# Mutating a nanobody against a Galdieria rhodanese domain-containing protein

A lone tryptophan marks the site studied here on a rhodanese domain-containing protein from Galdieria. It lies in a loop, with acidic residues, histidines and small hydrophobic patches elsewhere in the site. All structures and binding effects below are computed, and experiments might show something different.

Target sequence: MSSLPLFSIKPDKLVESLRQGELRSGKLVVVDVRDDDRSLGSIVGSYWLPSDEFIKDVRTSVNHLLEVHPKAKKFVFHCQLSKVRGPRCANMFREEVAMNHQSRAQDMEVYLLEGGFQAFSHKYCRDRELVNGT

Starting nanobody: QVQLQESGGGLVQAGGSLRLSCAASGTTLSYLDTGWYRQAPGKEREFVATIGRDRYTKYADSVKGRFTISRDNAKNTVYLQMNSLKPEDTAVYYCAVSVYGDIERLSFVSYWGQGTQVTVSS

Here is the predicted structure of the unmutated complex.
């Protein structure tokens, strides 16, 4: 059984998907795994799943995430910088999906947002349709 | 199937209190953002309060200090305690759930209850 690949996605490419309505149609989920640093702002429509909660019970967290997003095919993970929490959670997600959700895995793509929220907000913080402020 | 059932509305004199309840089935509220909206006659539906999965709360400025949102995880129920009610609080109150995390944005509400009428007489 092979695991799902983990791709990278740049802020501009994610914004294309957001503006095309992929999140609102249920095909894309943006998973924000930050903790207290989510108070710095957030990507509009992102699903908040703190990394320490996710890591404590990966199976339960993944079951719930897939249950409330039944049409989702693209999952974009990020933390503040996408260097530690984001890659860790994305890898745990893709391993759990590949092992225990094989039918969903066939059409699924998992991404890490390059530069995390910091890079995204640096470029897009003035667009209130894309970034919630402080 | 997510179903939201509100209760606790009614007629109350200004200065009075009411407690609204929203019981959910088909989902676990402790994993989602849950909240309340209201709609007065001839007005747009407006955000009132939300409680997130970590019990983080937000309130519209017009109700801050008077309304308190809470959640009972064992009963899968969210409450809105409304104190010091004013005639301008008169509205249909709707329970709302969001899978997206930005429930204060109307377009991000995923599921609505049927609504419960609150009428505050002067």
């Amino acid at each position: 059984m092979s695991s799902l690949p983990l791709f990278s996605i740049k802020p501009d490419k994610l914004v294309e998907s957001l503006r095309q309505g992929e999140l609102r149609s249920g095909k894309l989920v943006v998973v924000d795994v930050r903790d207290d640093d989510r108070s710095l702002g957030s990507i509009v429509g992102s699903y908040w799943l703190p990394s320490d909660e996710f890591i404590k019970d990966v199976r339960t967290s993944v079951n719930h995430l897939l249950e409330v997003h039944p049409k989702a095919k693209k999952f974009v993970f990020h933390c503040q910088l996408s260097k530690v929490r984001g890659p860790r959670c994305a890898n745990m997600f893709r391993e759990e999906v590949a092992m225990n959700h094989q039918s969903r895995a066939q059409d699924m793509e998992v991404y890490l947002l390059e530069g995390g929220f910091q890079a995204f907000s640096h470029k897009y913080c003035r667009d209130r349709e894309l970034v919630n402020g402080t | 199937q997510v179903q939201l059932q509100e209760s606790g509305g009614g007629l109350v004199q200004a200065g009075g209190s009411l407690r609204l309840s929203c019981a959910a089935s088909g989902t676990t509220l402790s994993y989602l953002d849950t909240g309340w909206y209201r709609q007065a006659p001839g007005k747009e539906r407006e955000f009132v309060a939300t409680i997130g999965r970590d019990r983080y709360t937000k309130y519209a400025d017009s109700v801050k200090g008077r309304f308190t949102i809470s959640r009972d995880n064992a009963k899968n129920t969210v409450y809105l305690q409304m104190n010091s009610l004013k005639p301008e609080d008169t509205a249909v109150y709707y329970c709302a759930v969001s899978v997206y995390g930005d429930i204060e944005r109307l377009s991000f509400v995923s599921y609505w209850g049927q609504g419960t009428q609150v009428t505050v007489s002067s």

Initially, the binder's CDR1 loop touches target His64, CDR2 meets Trp48 and Glu53, and CDR3 spreads across the target surface around Val44 and Gly45. Each round mutates the incumbent, the best design so far. Numbering is sequential along each chain and follows no antibody scheme.

## Round 1: Y100N

Y100N in CDR3 is predicted to strengthen binding. The original tyrosine rests against target Leu23. Asparagine keeps that contact, adds packing against target Gly45 and hydrogen-bonds to His69. A compact amide may suit this partly polar spot better than a large ring. The variant becomes the incumbent.

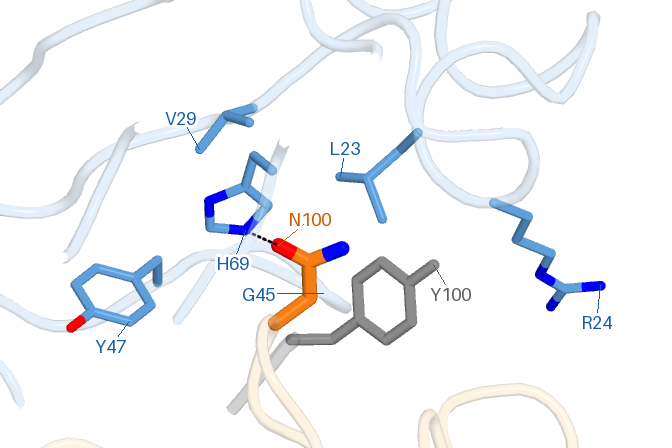
Y100N beside target Leu23, Gly45 and His69, with the old side chain gray, the new one orange and target residues blue. Only one of the repeated predictions is pictured each time, with dashes for its possible hydrogen bonds; the description keeps to bonds found in a majority of the models.

## Round 2: V99L and S107W

With V99L and S107W in CDR3, the design is expected to be a much weaker binder. Leucine preserves valine's packing against target Val68 and its backbone hydrogen bond to His69. Tryptophan lies against target Arg24, which serine only grazes. These contacts do not explain the decline, and neither mutation is kept.

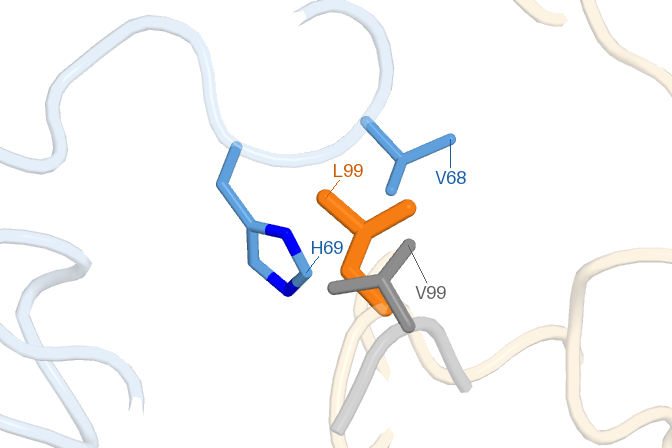
V99L with target Val68 and His69.

## Round 3: V99Y and N100V

For V99Y and N100V together, the predicted effect is strongly negative. The new residues still touch target Val68 and Leu23, respectively, but both positions lose their hydrogen bonds to His69, and position 100 leaves Gly45. Binder Gly101 gains a backbone bond to target Gly45, while binder Asp102 stops packing against Val44. Lost polar contacts may contribute, though the mutations cannot be separated. The incumbent stands.

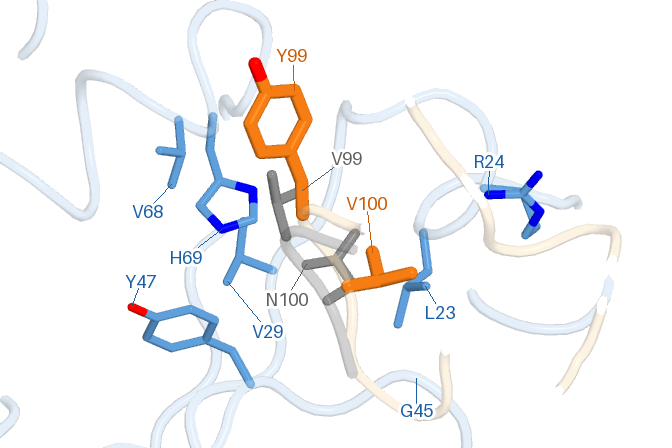
V99Y and N100V near target Leu23, Gly45, Val68 and His69.

## Round 4: T28I and G52K

T28I in CDR1 and G52K in CDR2 yield what is expected to be a stronger binder. Isoleucine packs against target His64, whereas threonine has no lasting contact. Position 52 makes none before or after. Nearby, binder Thr27 gains a hydrogen bond to His64, and binder Tyr31 and Leu32 gain packing against target Thr60 and His64, respectively. Better seating of CDR1 is a plausible cause, although neither mutation is tested alone. Both carry forward.

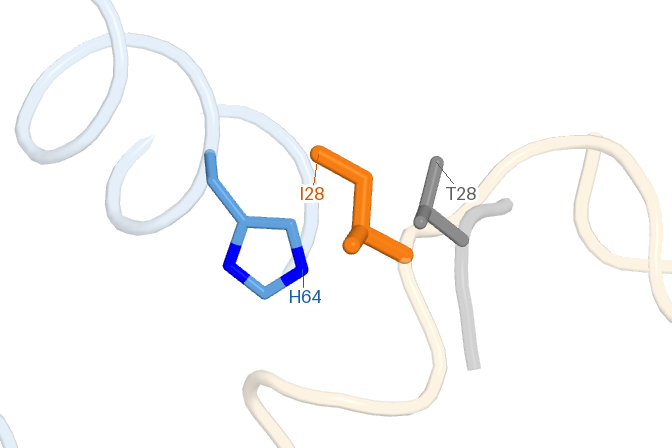
T28I beside target His64.

## Round 5: N100Q and F108D

The CDR3 pair N100Q and F108D is predicted to weaken binding greatly. In the incumbent, Asn100 engages target Leu23, Gly45, Ser46 and His69, while binder Phe108 covers Leu23, Arg24, Val44 and Gly45. The variant cannot be placed reliably, so its contacts are unknown. A carboxylate on this largely nonpolar patch is probably costly. The pair is dropped.

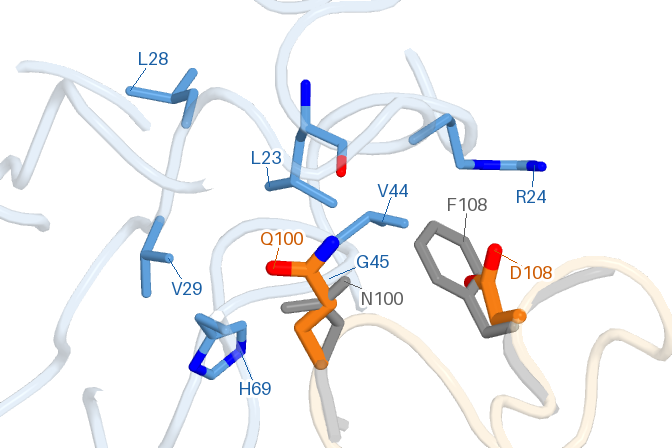
N100Q and F108D, laid onto the earlier design's pose, near target Leu23, Arg24, Val44 and Gly45.

## Round 6: Y31V and I103L

The predicted effect of Y31V in CDR1 with I103L in CDR3 is strongly positive. Valine gives up tyrosine's contact with target Thr60, retains His64 and hydrogen-bonds through its backbone to Tyr47. Position 103 has no persistent target contact in either form.

Binder Leu32 shifts from target His64 to Val68, binder Lys52 reaches Trp48, and binder Arg53 bonds to Tyr47. Binder Thr27 and Asp54 lose contacts with His64 and Trp48, respectively. The smaller residue at 31 may let both CDR1 and CDR2 settle better, but Leu103 could also contribute. Both mutations join the incumbent.

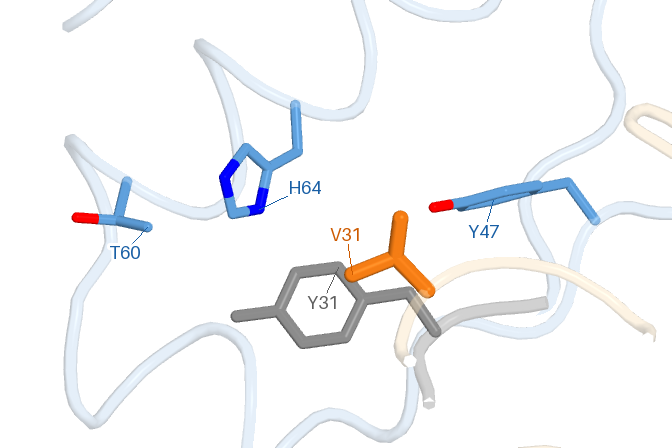
Y31V with target Tyr47, Thr60 and His64.

## Round 7: N100Y and D102N

N100Y with D102N is expected to make a far weaker binder, and the incumbent remains. Binder Asn100 packs against target Leu23 and Gly45, and binder Asp102 hydrogen-bonds to the Gly45 backbone and Asn132. No dependable binding geometry emerges for the variant. Restoring tyrosine reverses round 1, which may account for part of the loss.

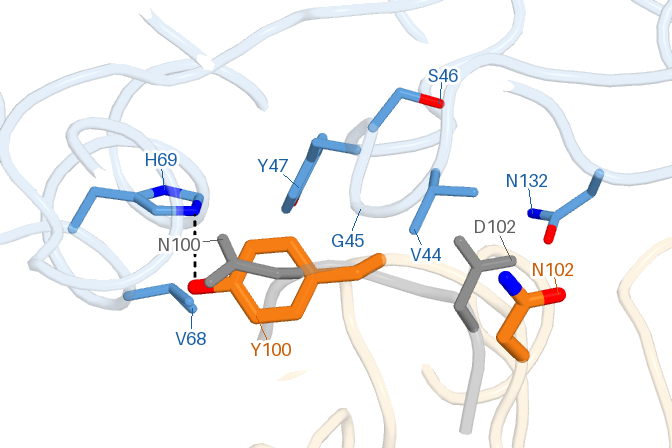
N100Y and D102N near target Gly45, His69 and Asn132.

## Round 8: F108I

F108I alone is predicted to weaken binding sharply. The incumbent's ring spans target Leu23, Arg24, Val44 and Gly45, whereas the variant's placement is uncertain. Since isoleucine is also hydrophobic, the patch seems to need the breadth or flatness of the ring. Binder Phe108 stays.

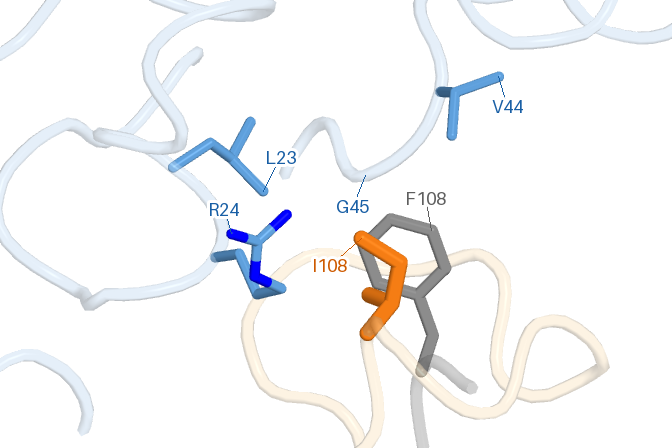
F108I with target Leu23, Arg24, Val44 and Gly45.

## Round 9: T27S and D102Q

T27S with D102Q has a large negative predicted effect. Binder Ser27 gains a backbone hydrogen bond to target His64, while Gln102 keeps the bond to target Asn132 but loses that to Gly45. Binder Ile28 and Val99 pick up target Val68, but the Tyr47 bonds and the Trp48 packing gained in round 6 disappear. Glutamine may be too long to bridge as aspartate does, though its share is unresolved. Neither mutation is retained.

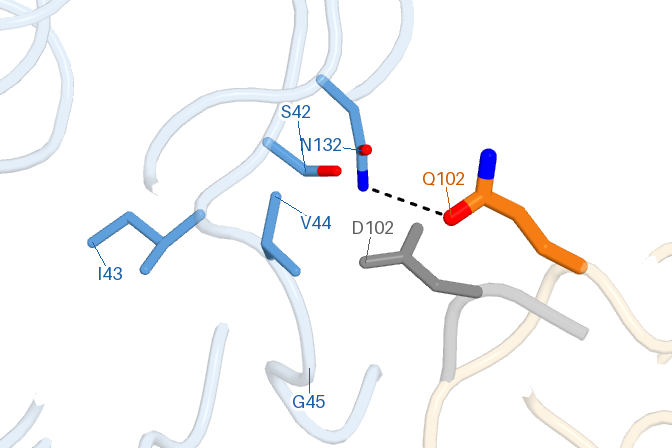
D102Q near target Val44, Gly45 and Asn132.

## Round 10: R105E

The CDR3 charge reversal R105E is expected to give a much weaker binder. Arginine lies against target Val44, hydrogen-bonds to Asn132 and the Arg128 backbone, and forms a salt bridge with Glu129. Glutamate sustains none of this, plausibly because it is shorter and repelled by Glu129. CDR2 packing around target Trp48 also shifts. The incumbent keeps Arg105.

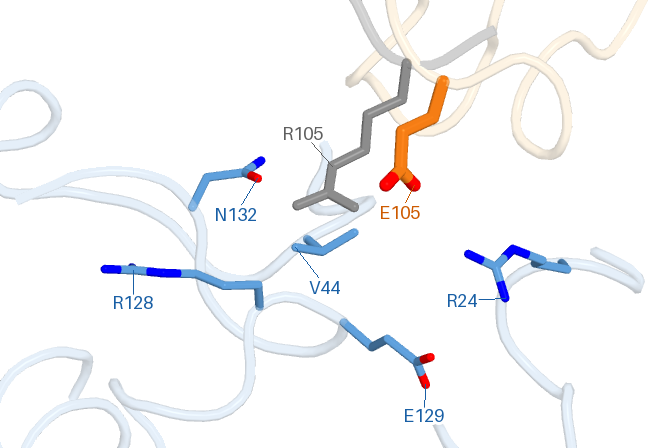
R105E with target Val44, Arg128, Glu129 and Asn132.

## Round 11: R55K and D102G

R55K and D102G together are predicted to weaken binding substantially. In the incumbent's CDR2, Arg55 forms salt bridges with target Asp35, Asp52 and Glu53 and rests against Trp48 and Pro50. The variant has no trustworthy modelled arrangement. Lysine keeps the charge without arginine's broad hydrogen-bonding group, and glycine removes the side chain facing target Gly45 and Asn132. Either could matter, and both are discarded.

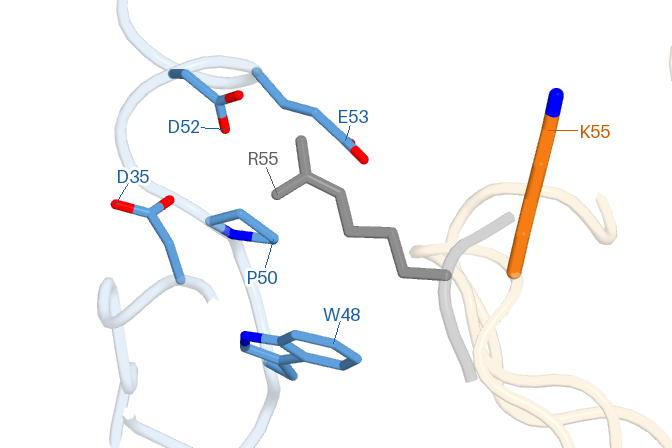
R55K, laid onto the earlier design's pose, near target Asp35, Trp48, Asp52 and Glu53.

## Round 12: D102N and S107G

For D102N with S107G, the predicted effect is strongly negative. Asparagine preserves the hydrogen bonds to target Gly45 and Asn132. Glycine keeps the backbone bond to target Arg24 but loses serine's side-chain bond. Binder Ile28 and Asp54 gain packing, while Lys52 and Arg55 lose some around target Trp48. The missing charge, the missing hydroxyl or added flexibility could be responsible. The incumbent is unchanged.

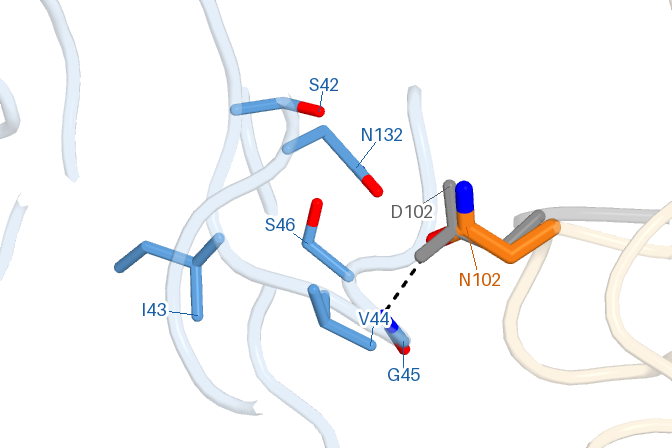
D102N beside target Val44, Gly45 and Asn132.

## Round 13: I28Q and V31T

The CDR1 variant with I28Q and V31T is expected to be a far weaker binder. Glutamine still touches target His64, but threonine only brushes Tyr47 and His64, losing valine's backbone bond. Despite gains elsewhere, binder Arg53 releases Tyr47, and binder Lys52 and Arg55 leave Trp48. More polar side chains may seat this loop less well. The pair is set aside.

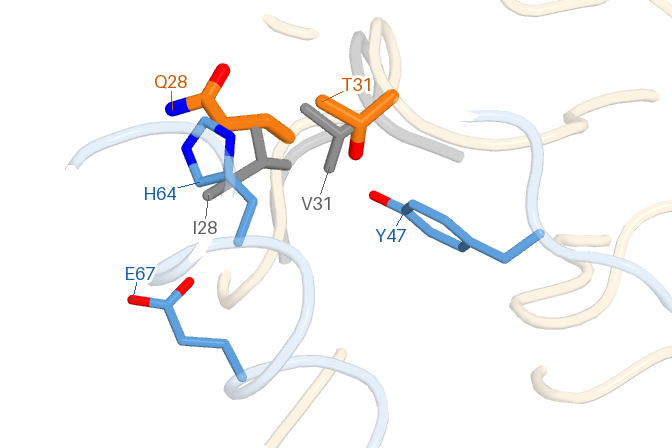
I28Q and V31T with target Tyr47, His64 and Glu67.

## Round 14: R53Y

R53Y in CDR2 is predicted to weaken binding greatly. Arginine hydrogen-bonds to target Tyr47 and the Trp48 backbone, lies along Trp48, Leu49 and Pro50, and pairs with Glu53. Tyrosine packs against Trp48, Pro50 and Glu53 without those polar interactions, suggesting that packing alone cannot replace them. Binder Arg53 stays.

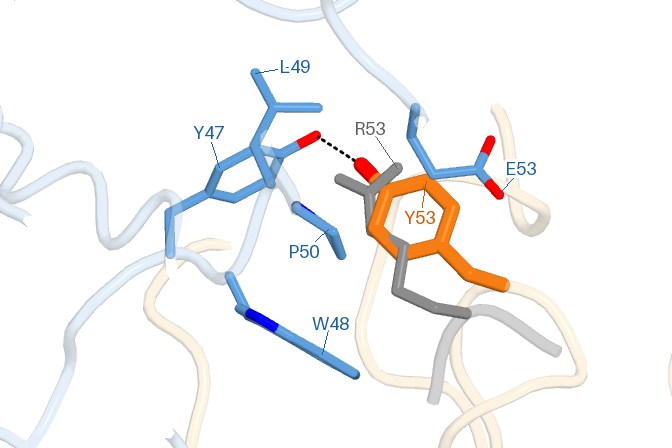
R53Y near target Tyr47, Trp48, Pro50 and Glu53.

## Round 15: R53Q and V99I

Combining R53Q and V99I has a large negative predicted effect. Of arginine's contacts, glutamine retains only the bond to the target Trp48 backbone. Isoleucine keeps valine's backbone bond to target His69 and adds packing there. CDR1 also gains packing, but binder Lys52 and Arg55 leave Trp48. As in round 14, losing arginine is a likely cause. The incumbent holds.

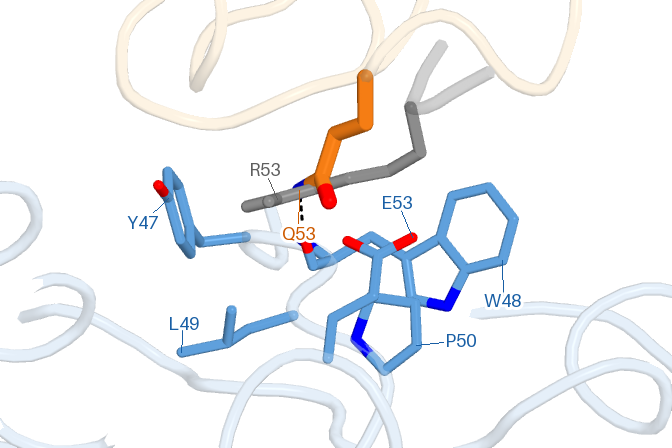
R53Q with target Tyr47, Trp48 and Glu53.

## Round 16: V31Y and R53L

With V31Y and R53L, the design is expected to be a much weaker binder. Tyrosine keeps the contacts with target Tyr47 and His64 and regains Thr60, so the backbone bond to Tyr47 does not require valine. Leucine touches target Trp48 and Pro50 but lacks arginine's hydrogen bonds and salt bridge, which probably contributes to the decline. Neither mutation carries forward.

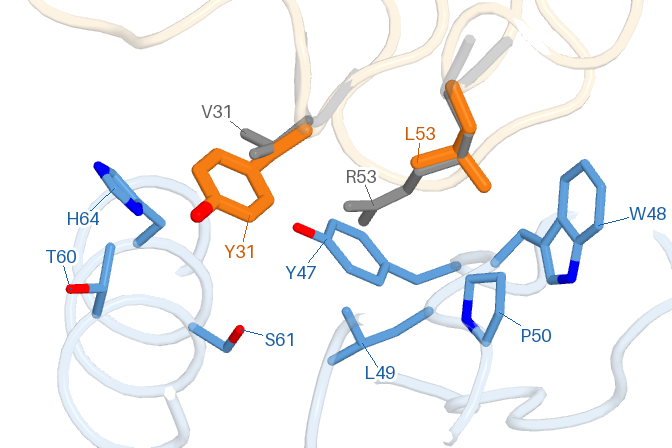
V31Y and R53L near target Tyr47, Trp48, Pro50, Thr60 and His64.

## Round 17: D102W

D102W is predicted to weaken binding severely. Aspartate links the target Gly45 backbone and Asn132, whereas the tryptophan variant cannot be positioned with confidence. A bulky ring is probably a poor substitute for a small hydrogen-bond acceptor. The incumbent keeps Asp102.

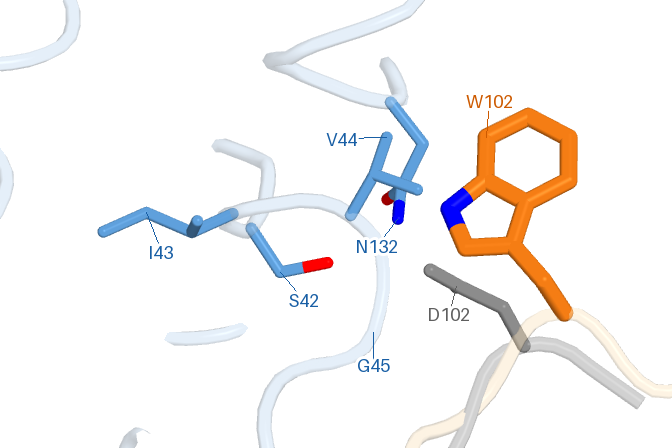
D102W beside target Val44, Gly45 and Asn132.

## The final design and what the target favors

The best design is the round 6 variant, carrying T28I, Y31V, G52K, Y100N and I103L. It is expected to be a much stronger binder than the starting nanobody, and its interface is modelled with confidence.

Final sequence: QVQLQESGGGLVQAGGSLRLSCAASGTILSVLDTGWYRQAPGKEREFVATIKRDRYTKYADSVKGRFTISRDNAKNTVYLQMNSLKPEDTAVYYCAVSVNGDLERLSFVSYWGQGTQVTVSS

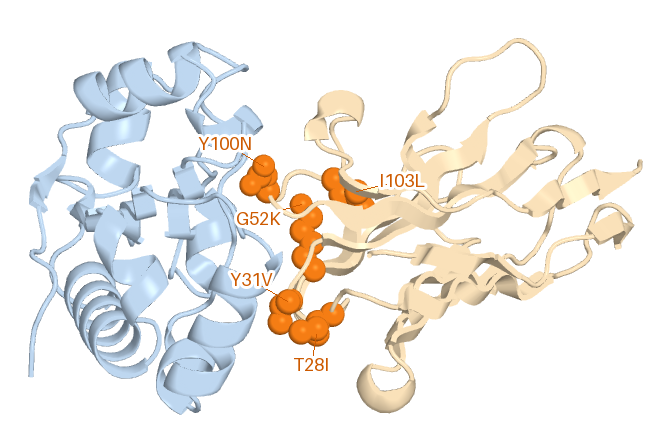
The final complex, with the target pale blue, the binder pale orange and side chains that differ from the start as orange spheres.

The predictions favor arginine at binder positions 53 and 105, where it combines packing and hydrogen bonding with a salt bridge to target Glu53 or Glu129, respectively. They also favor phenylalanine at 108 over the target's Leu23 and Val44 patch, compact asparagine at 100, and aspartate at 102 beside target Gly45 and Asn132. Single mutations support each of these preferences.

Paired mutations give less certain support for the binder's aliphatic Ile28 and Val31 against target His64, Arg55 at the target's acidic cluster, and Ser107 beside target Arg24. Binder Lys52 and Leu103 are never assessed alone.

The predictions argue against removing the positive charge at 53, reversing it at 105, placing large rings at 100 or 102, and trading the ring at 108 for a branched chain. In these models, added packing does not make up for disrupting the charged and polar anchors.